The target was a bacterial 8-oxo-dGTP diphosphatase, an enzyme that clears an oxidized nucleotide before it can enter DNA. The site lay on its C-terminal helices and the loop between them, and the binder was a nanobody.

Target sequence: MKSIEVVAAVIRLGEKYLCVQRRQTKFSYTSFRYEFPGGKVEEGESLQEALQREIMEEMDYAIEVGEKLLTVHHTYPDFEITMHAFLCHPVGQRYVLKEHIAAQWLSTREMAILDWAEADKPIIRKISEQ

Starting nanobody: EVQLVESGGGLVQPGGSLTLSCAASGSISSILSSAWYRQAPGKKRELVAGINDDGETLYADSVKGRFTISRDNAKNSVYLQMNSLRAEDTAVYYCAVTLKDPYLEWHWGQGTLVTVSS

Structure prediction before any mutation:
Amino acid sequence: MKSIEVVAAVIRLGEKYLCVQRRQTKFSYTSFRYEFPGGKVEEGESLQEALQREIMEEMDYAIEVGEKLLTVHHTYPDFEITMHAFLCHPVGQRYVLKEHIAAQWLSTREMAILDWAEADKPIIRKISEQ
Amino acid sequence: EVQLVESGGGLVQPGGSLTLSCAASGSISSILSSAWYRQAPGKKRELVAGINDDGETLYADSVKGRFTISRDNAKNSVYLQMNSLRAEDTAVYYCAVTLKDPYLEWHWGQGTLVTVSS
Repeated sequence: MKSIEVVAAVIRLGEKYLCVQRRQTKFSYTSFRYEFPGGKVEEGESLQEALQREIMEEMDYAIEVGEKLLTVHHTYPDFEITMHAFLCHPVGQRYVLKEHIAAQWLSTREMAILDWAEADKPIIRKISEQ
Repeated sequence: EVQLVESGGGLVQPGGSLTLSCAASGSISSILSSAWYRQAPGKKRELVAGINDDGETLYADSVKGRFTISRDNAKNSVYLQMNSLRAEDTAVYYCAVTLKDPYLEWHWGQGTLVTVSS
């Protein structure tokens, strides 16, 4: 089974978090699902470097990477994922959606209305418990 | 187990109104949020409106100002008031809930067809 290592940015502004919607993927369980933005860790990168790179590439958005919130291990039908989630704060004023089809700033209570990718759900639980 | 039953769909002229209802039964104390989604032919299912257990709401941009989601906790029901209907609102409308346990597990109704046509 293929295994990938990824980072996720839990970008907070006030009491709201940036939630993004994926475009169509080849798997139904990730296609059009909401997630925290992020991507794969590349060789030679720290986790923080990967996260800043991914968010800049995907959104032209500068962020400050803060504390690690948790690592999620999840097995999807076709691959498994190890996802390191970090609390982040905006440094830039605006983002642009280059890879995602939608984005919203939502409270943890509002997040329950969205259809989340399975691997992202433990992150929502973690920040909702605060 | 939660069961969801939608009602209220039908044929309506442009500019008309409909109220969709979704009644929940079963293990309803575990519901965290309720929502209406819709799927038009050849398109992917999309969020129309949602309401969480605190009463906060979200609306798709395409329906803001025309649609209102509400709930009646005594009847374990959620409603979608649809006003100023347009041909592009034609779709199968699905009621959905997310659960507190299992966390954010989704349950869907069978759908109710809304057709907006003159």

All structures and binding outcomes here were computed, with nothing measured at the bench. Numbering runs sequentially along each chain, without an antibody scheme.

In the starting model, the nanobody's L32, S33, L47 and L58 gathered around target A112 and I113, while its Y37 and T98 hydrogen-bonded to their backbone. CDR2 faced target R109 and E110, and CDR3 reached target K121, I124 and R125. Each mutant was compared with the reference, meaning the best design up to that point.

Next to the starting reference, G50E+L58D was predicted to bind far worse. In CDR2, G50 had grazed target I113 and L58 had rested on target L106 and I113. The mutant had no reliable pose. Two carboxylates were probably a poor match for that greasy patch, though their effects could not be separated.

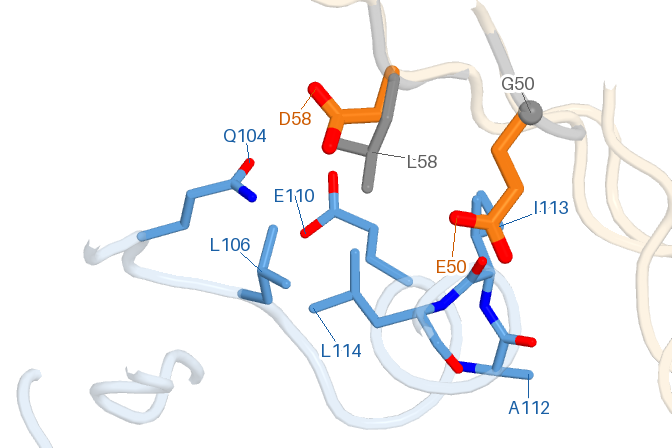
G50E+L58D overlaid on the reference pose near target L106 and I113, with old side chains gray, new ones orange and target residues blue. In every panel, a dashed line is a polar contact in that particular model; the description keeps to bonds found in a majority of the models.

Following L58Y+L104I, predicted binding was greatly reduced. The nanobody's L104, in CDR3, had nestled among target A112, K121 and I124, its backbone hydrogen-bonding to K121. No convincing complex emerged. Isoleucine branches closer to the backbone and tyrosine is bulkier than leucine, so either swap might have spoiled a fit.

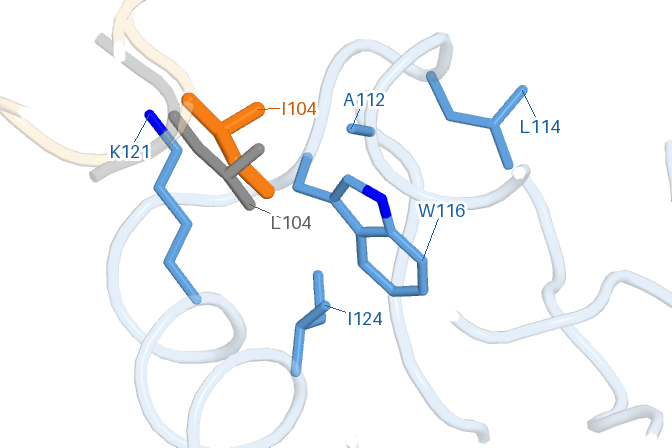
L104I beside target A112, K121 and I124.

With L32I+S33R installed, the nanobody was expected to be a far inferior binder. Both original CDR1 residues had touched target A112, and S33 had also hydrogen-bonded to its backbone and contacted target I113. The mutant could not be placed confidently, perhaps because arginine was too long for such close quarters.

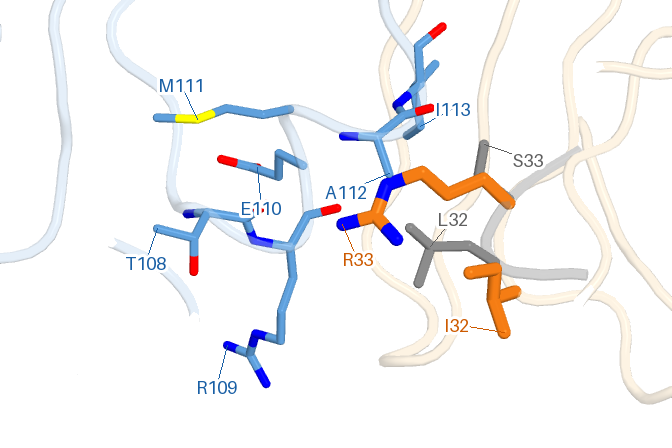
L32I+S33R overlaid on the reference pose near target A112 and I113.

Compared with the reference, the CDR2 mutant N52R+L58K bound worse in the prediction. R52 kept the hydrogen bond to target R109's backbone, but lost contact with target I113 and brought a positive charge close to R109. K58 still lay against target L106 and I113. Charge repulsion, or a charged group on a hydrophobic patch, could explain the drop.

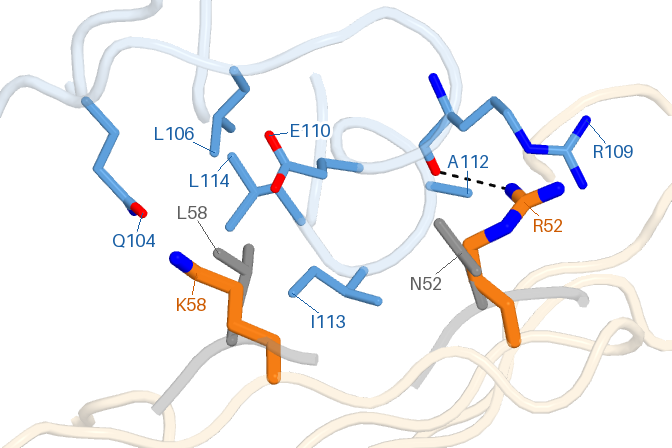
N52R+L58K with target L106, R109 and I113.

After E56S, modelled binding was enhanced. E56, in CDR2, had formed a salt bridge with target R109 but also sat near the negative charge of target E110. Serine only brushed target R109 and I113. Relieving the repulsion apparently outweighed losing the bridge, a reminder to check a charged residue's whole neighborhood. This mutant became the reference.

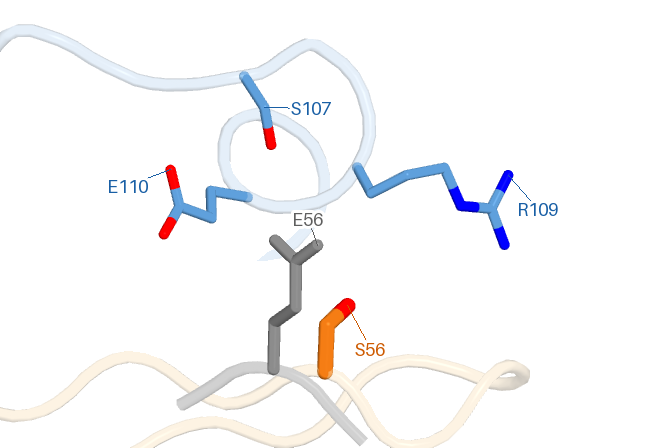
E56S beside target R109 and E110.

Against that reference, I51F+L104M was predicted to bind about equally well. CDR2 position 51 hardly reached target I113 with either side chain. M104 kept leucine's contacts and added target W116, while the nanobody's T98 lost its hydrogen bond to target A112. Gains and losses may have cancelled, and neither swap was kept.

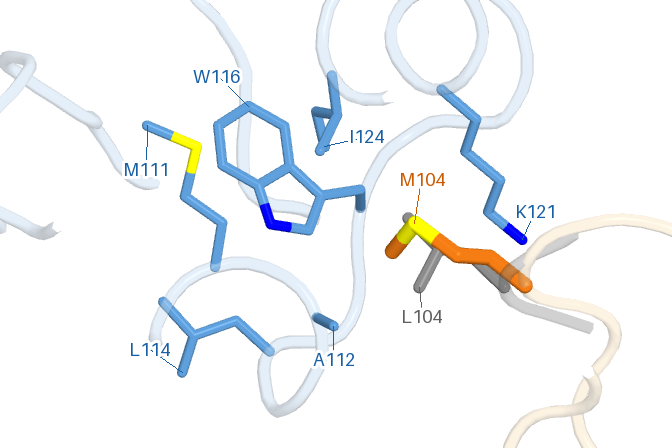
L104M among target A112, W116, K121 and I124.

Following I51R+D53W, computed binding fell sharply. D53, in CDR2, had formed a salt bridge with target R109. Removing that acid and adding an arginine made the loop more positive opposite a positive residue, a plausible cause, although there was no trustworthy pose to check.

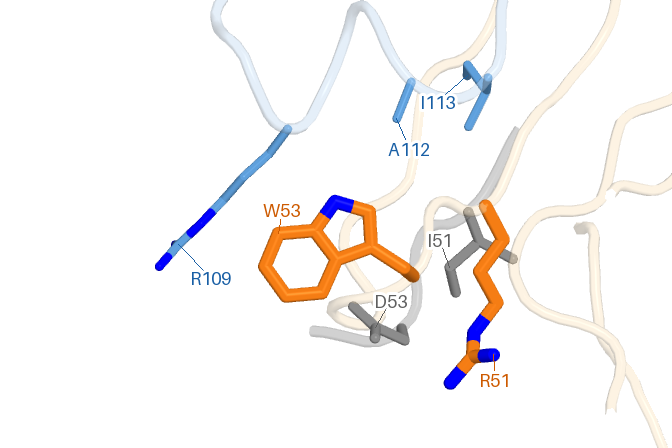
I51R+D53W near target R109 and I113.

Carrying S33M+G50L, the nanobody was predicted to be a much poorer binder. Both swaps put larger side chains where small residues had approached target A112 and I113, and methionine gave up serine's hydrogen-bonding hydroxyl. No dependable pose resulted. Even hydrophobic groups need room beside a hydrophobic patch, and these probably lacked it.

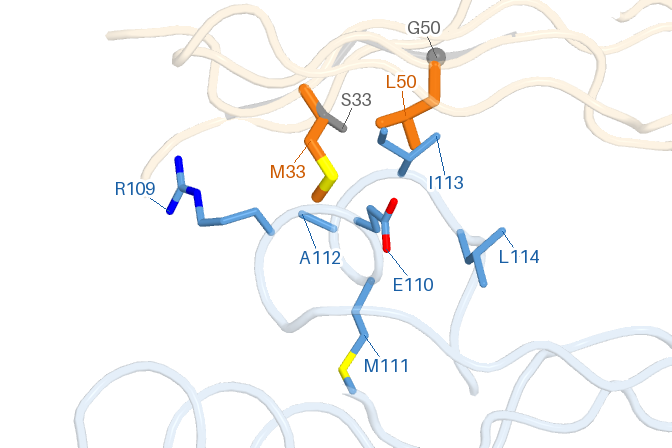
S33M+G50L overlaid on the reference pose near target A112 and I113.

Next to the reference, D54G+L58Y was modelled as binding far worse. Glycine removed another CDR2 salt bridge to target R109, and tyrosine again replaced the leucine covering target L106 and I113. The binding mode was uncertain. Both mutants containing L58Y had fared badly, which cast suspicion on it without isolating it.

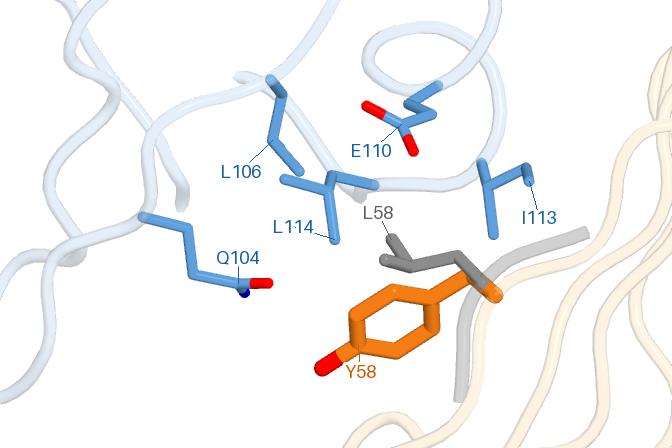
L58Y overlaid on the reference pose near target L106 and I113.

After N52D+L104Y, predicted binding was much reduced. The nanobody's N52 had hydrogen-bonded to target R109's backbone, and aspartate lacks asparagine's donor group. Tyrosine brought a polar hydroxyl to the position facing target A112 and I124. Without a credible pose, either explanation remained possible.

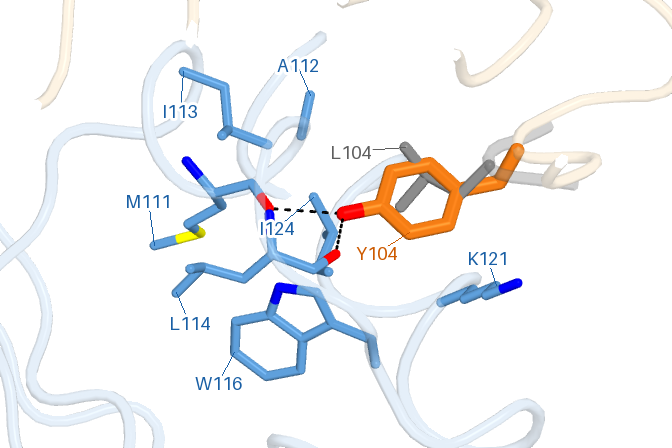
L104Y among target A112, K121 and I124.

With N52Y alone, the nanobody was expected to be a far weaker binder. The ring contacted target R109, E110 and I113, and the hydrogen bond moved from the backbone of R109 to that of E110. New contacts appeared elsewhere, but the nanobody's S33 lost its bond to target A112, L58 left target L106 and Y103 left target I124. The bulky ring seemed to fit only by shifting the wider interface.

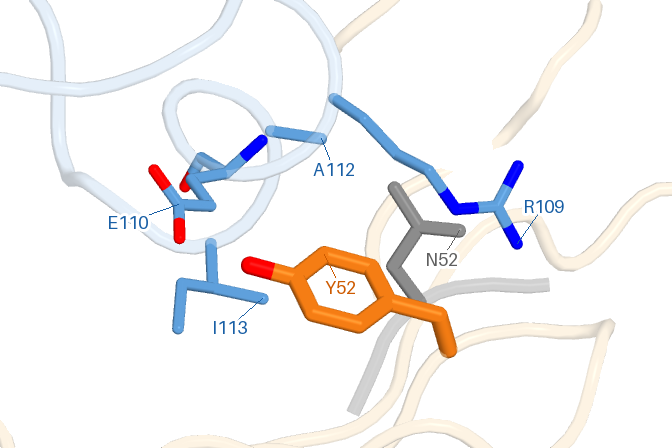
N52Y against target R109, E110 and I113.

Relative to the reference, S33A+L104W was predicted to bind better. A33 stayed against target A112, though without serine's hydrogen bond or its contact with target I113. W104 kept leucine's contacts and extended to target M111 and W116, while neighboring Y103 gained a hydrogen bond to target R125's backbone. Broader packing may have helped, but so might the smaller residue at 33. Both swaps joined E56S in the reference.

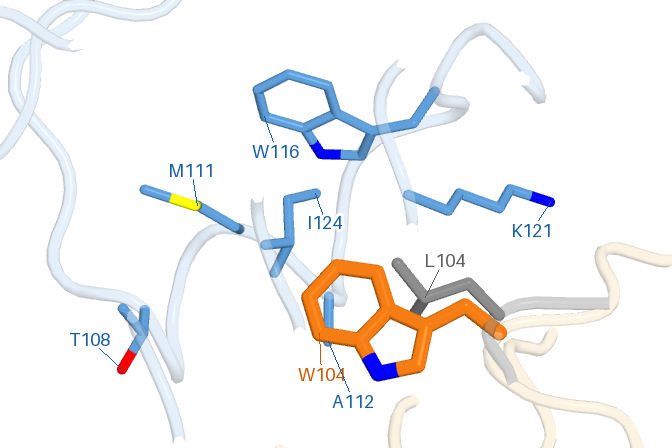
L104W among target M111, A112, W116 and I124.

Following Y103Q+W104Y, modelled binding dropped steeply. In CDR3, Y103 had lain against target K121 and R125, whereas glutamine merely skimmed R125 and lost the bond to its backbone. Y104 no longer reached target M111 or W116, and the nanobody's T98 lost its bond to target A112. Poorer packing by this loop was a likely cause.

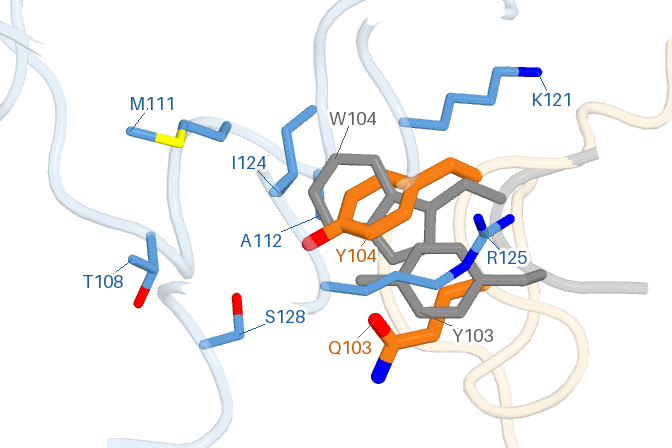
Y103Q+W104Y with target M111, K121, I124 and R125.

With G50M installed, the nanobody was computed to be a far inferior binder. A long side chain replaced the glycine beside target I113, and no reliable complex was found. This single swap agreed with the paired G50E and G50L mutants in suggesting that position 50 had very little room.

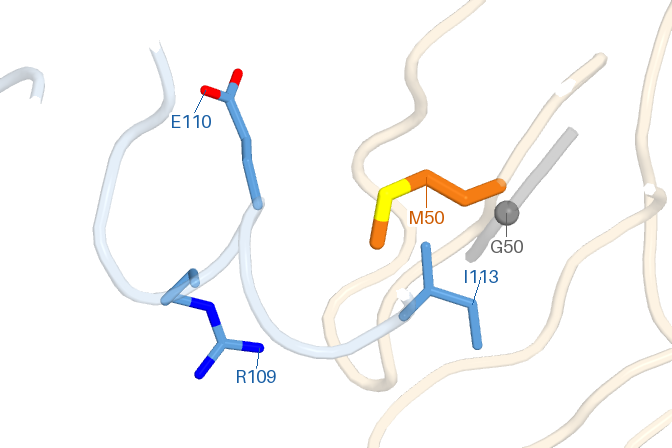
G50M near target R109, E110 and I113.

Next to the reference, Y103W+W104G was predicted to bind much worse. W103 lay across target K121, I124 and R125, but G104 retained only its backbone hydrogen bond to K121. The nanobody's A33 also lost its packing on target A112, and T98 its hydrogen bond there. A larger ring next door apparently could not replace a side chain at 104.

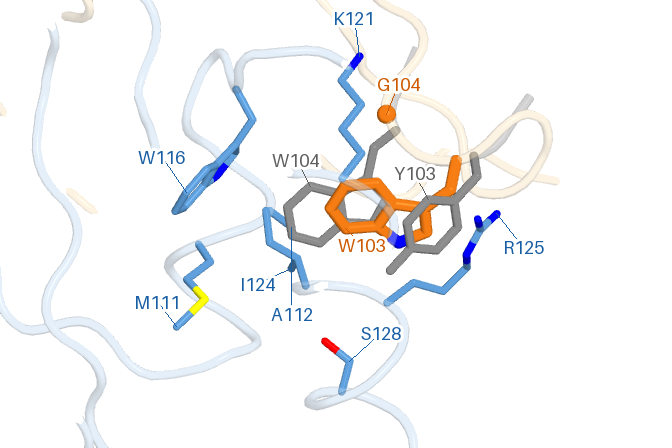
Y103W+W104G with target A112, K121, I124 and R125.

Following N52S+W104L, predicted binding was enhanced. S52 still touched target R109 but lost the hydrogen bond to its backbone, and the restored L104 gave up target M111 and W116. The nanobody's A33 gained contact with target I113, and its D54 traded a salt bridge for packing against target R109. These contacts did not readily explain the gain, though a smaller residue at 52 may have eased the fit. Both swaps were kept.

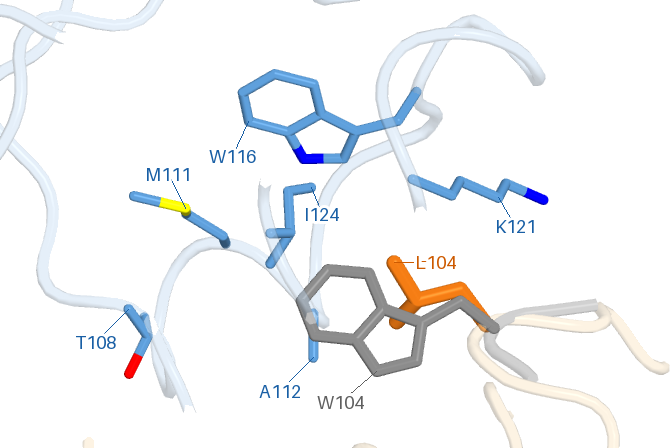
W104L among target M111, A112, W116 and I124.

The best design overall was therefore S33A+N52S+E56S, with position 104 back at leucine. It had a confidently modelled interface and was predicted to bind far better than the start.

Final nanobody: EVQLVESGGGLVQPGGSLTLSCAASGSISSILASAWYRQAPGKKRELVAGISDDGSTLYADSVKGRFTISRDNAKNSVYLQMNSLRAEDTAVYYCAVTLKDPYLEWHWGQGTLVTVSS

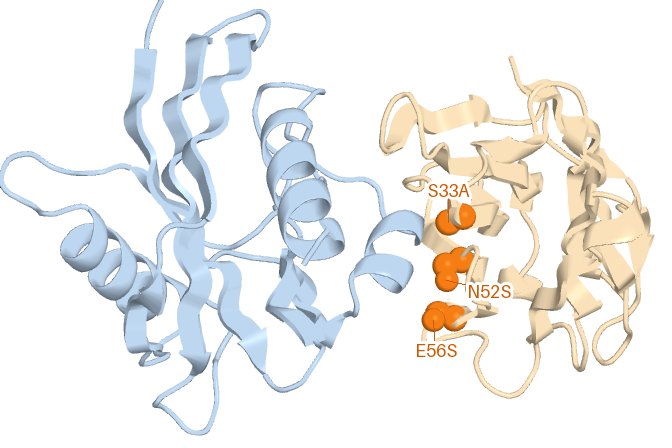
The final complex, with the target pale blue, the nanobody pale orange and the S33A, N52S and E56S side chains as orange spheres.

For this target, the predictions favored a close fit around its A112 and I113. On the nanobody, that meant small residues at 33 and 52, glycine at 50, and leucines at 32, 47 and 58, with Y37 and T98 bonding to the target backbone and W106 covering target I113 through D115. Near target R109 and E110, they favored keeping the nanobody's D53 and D54 but using a small neutral residue at 56.

Along the target helix bearing K121, I124 and R125, the favored nanobody residues were Y103 and a substantial hydrophobe at 104, where leucine, methionine and tryptophan all appeared acceptable. The clearest thing to avoid was bulk at 50 or 52, each tested alone. Long side chains at 33, charge or tyrosine at 58, and isoleucine, tyrosine or glycine at 104 also looked unfavorable, though only on the evidence of paired swaps.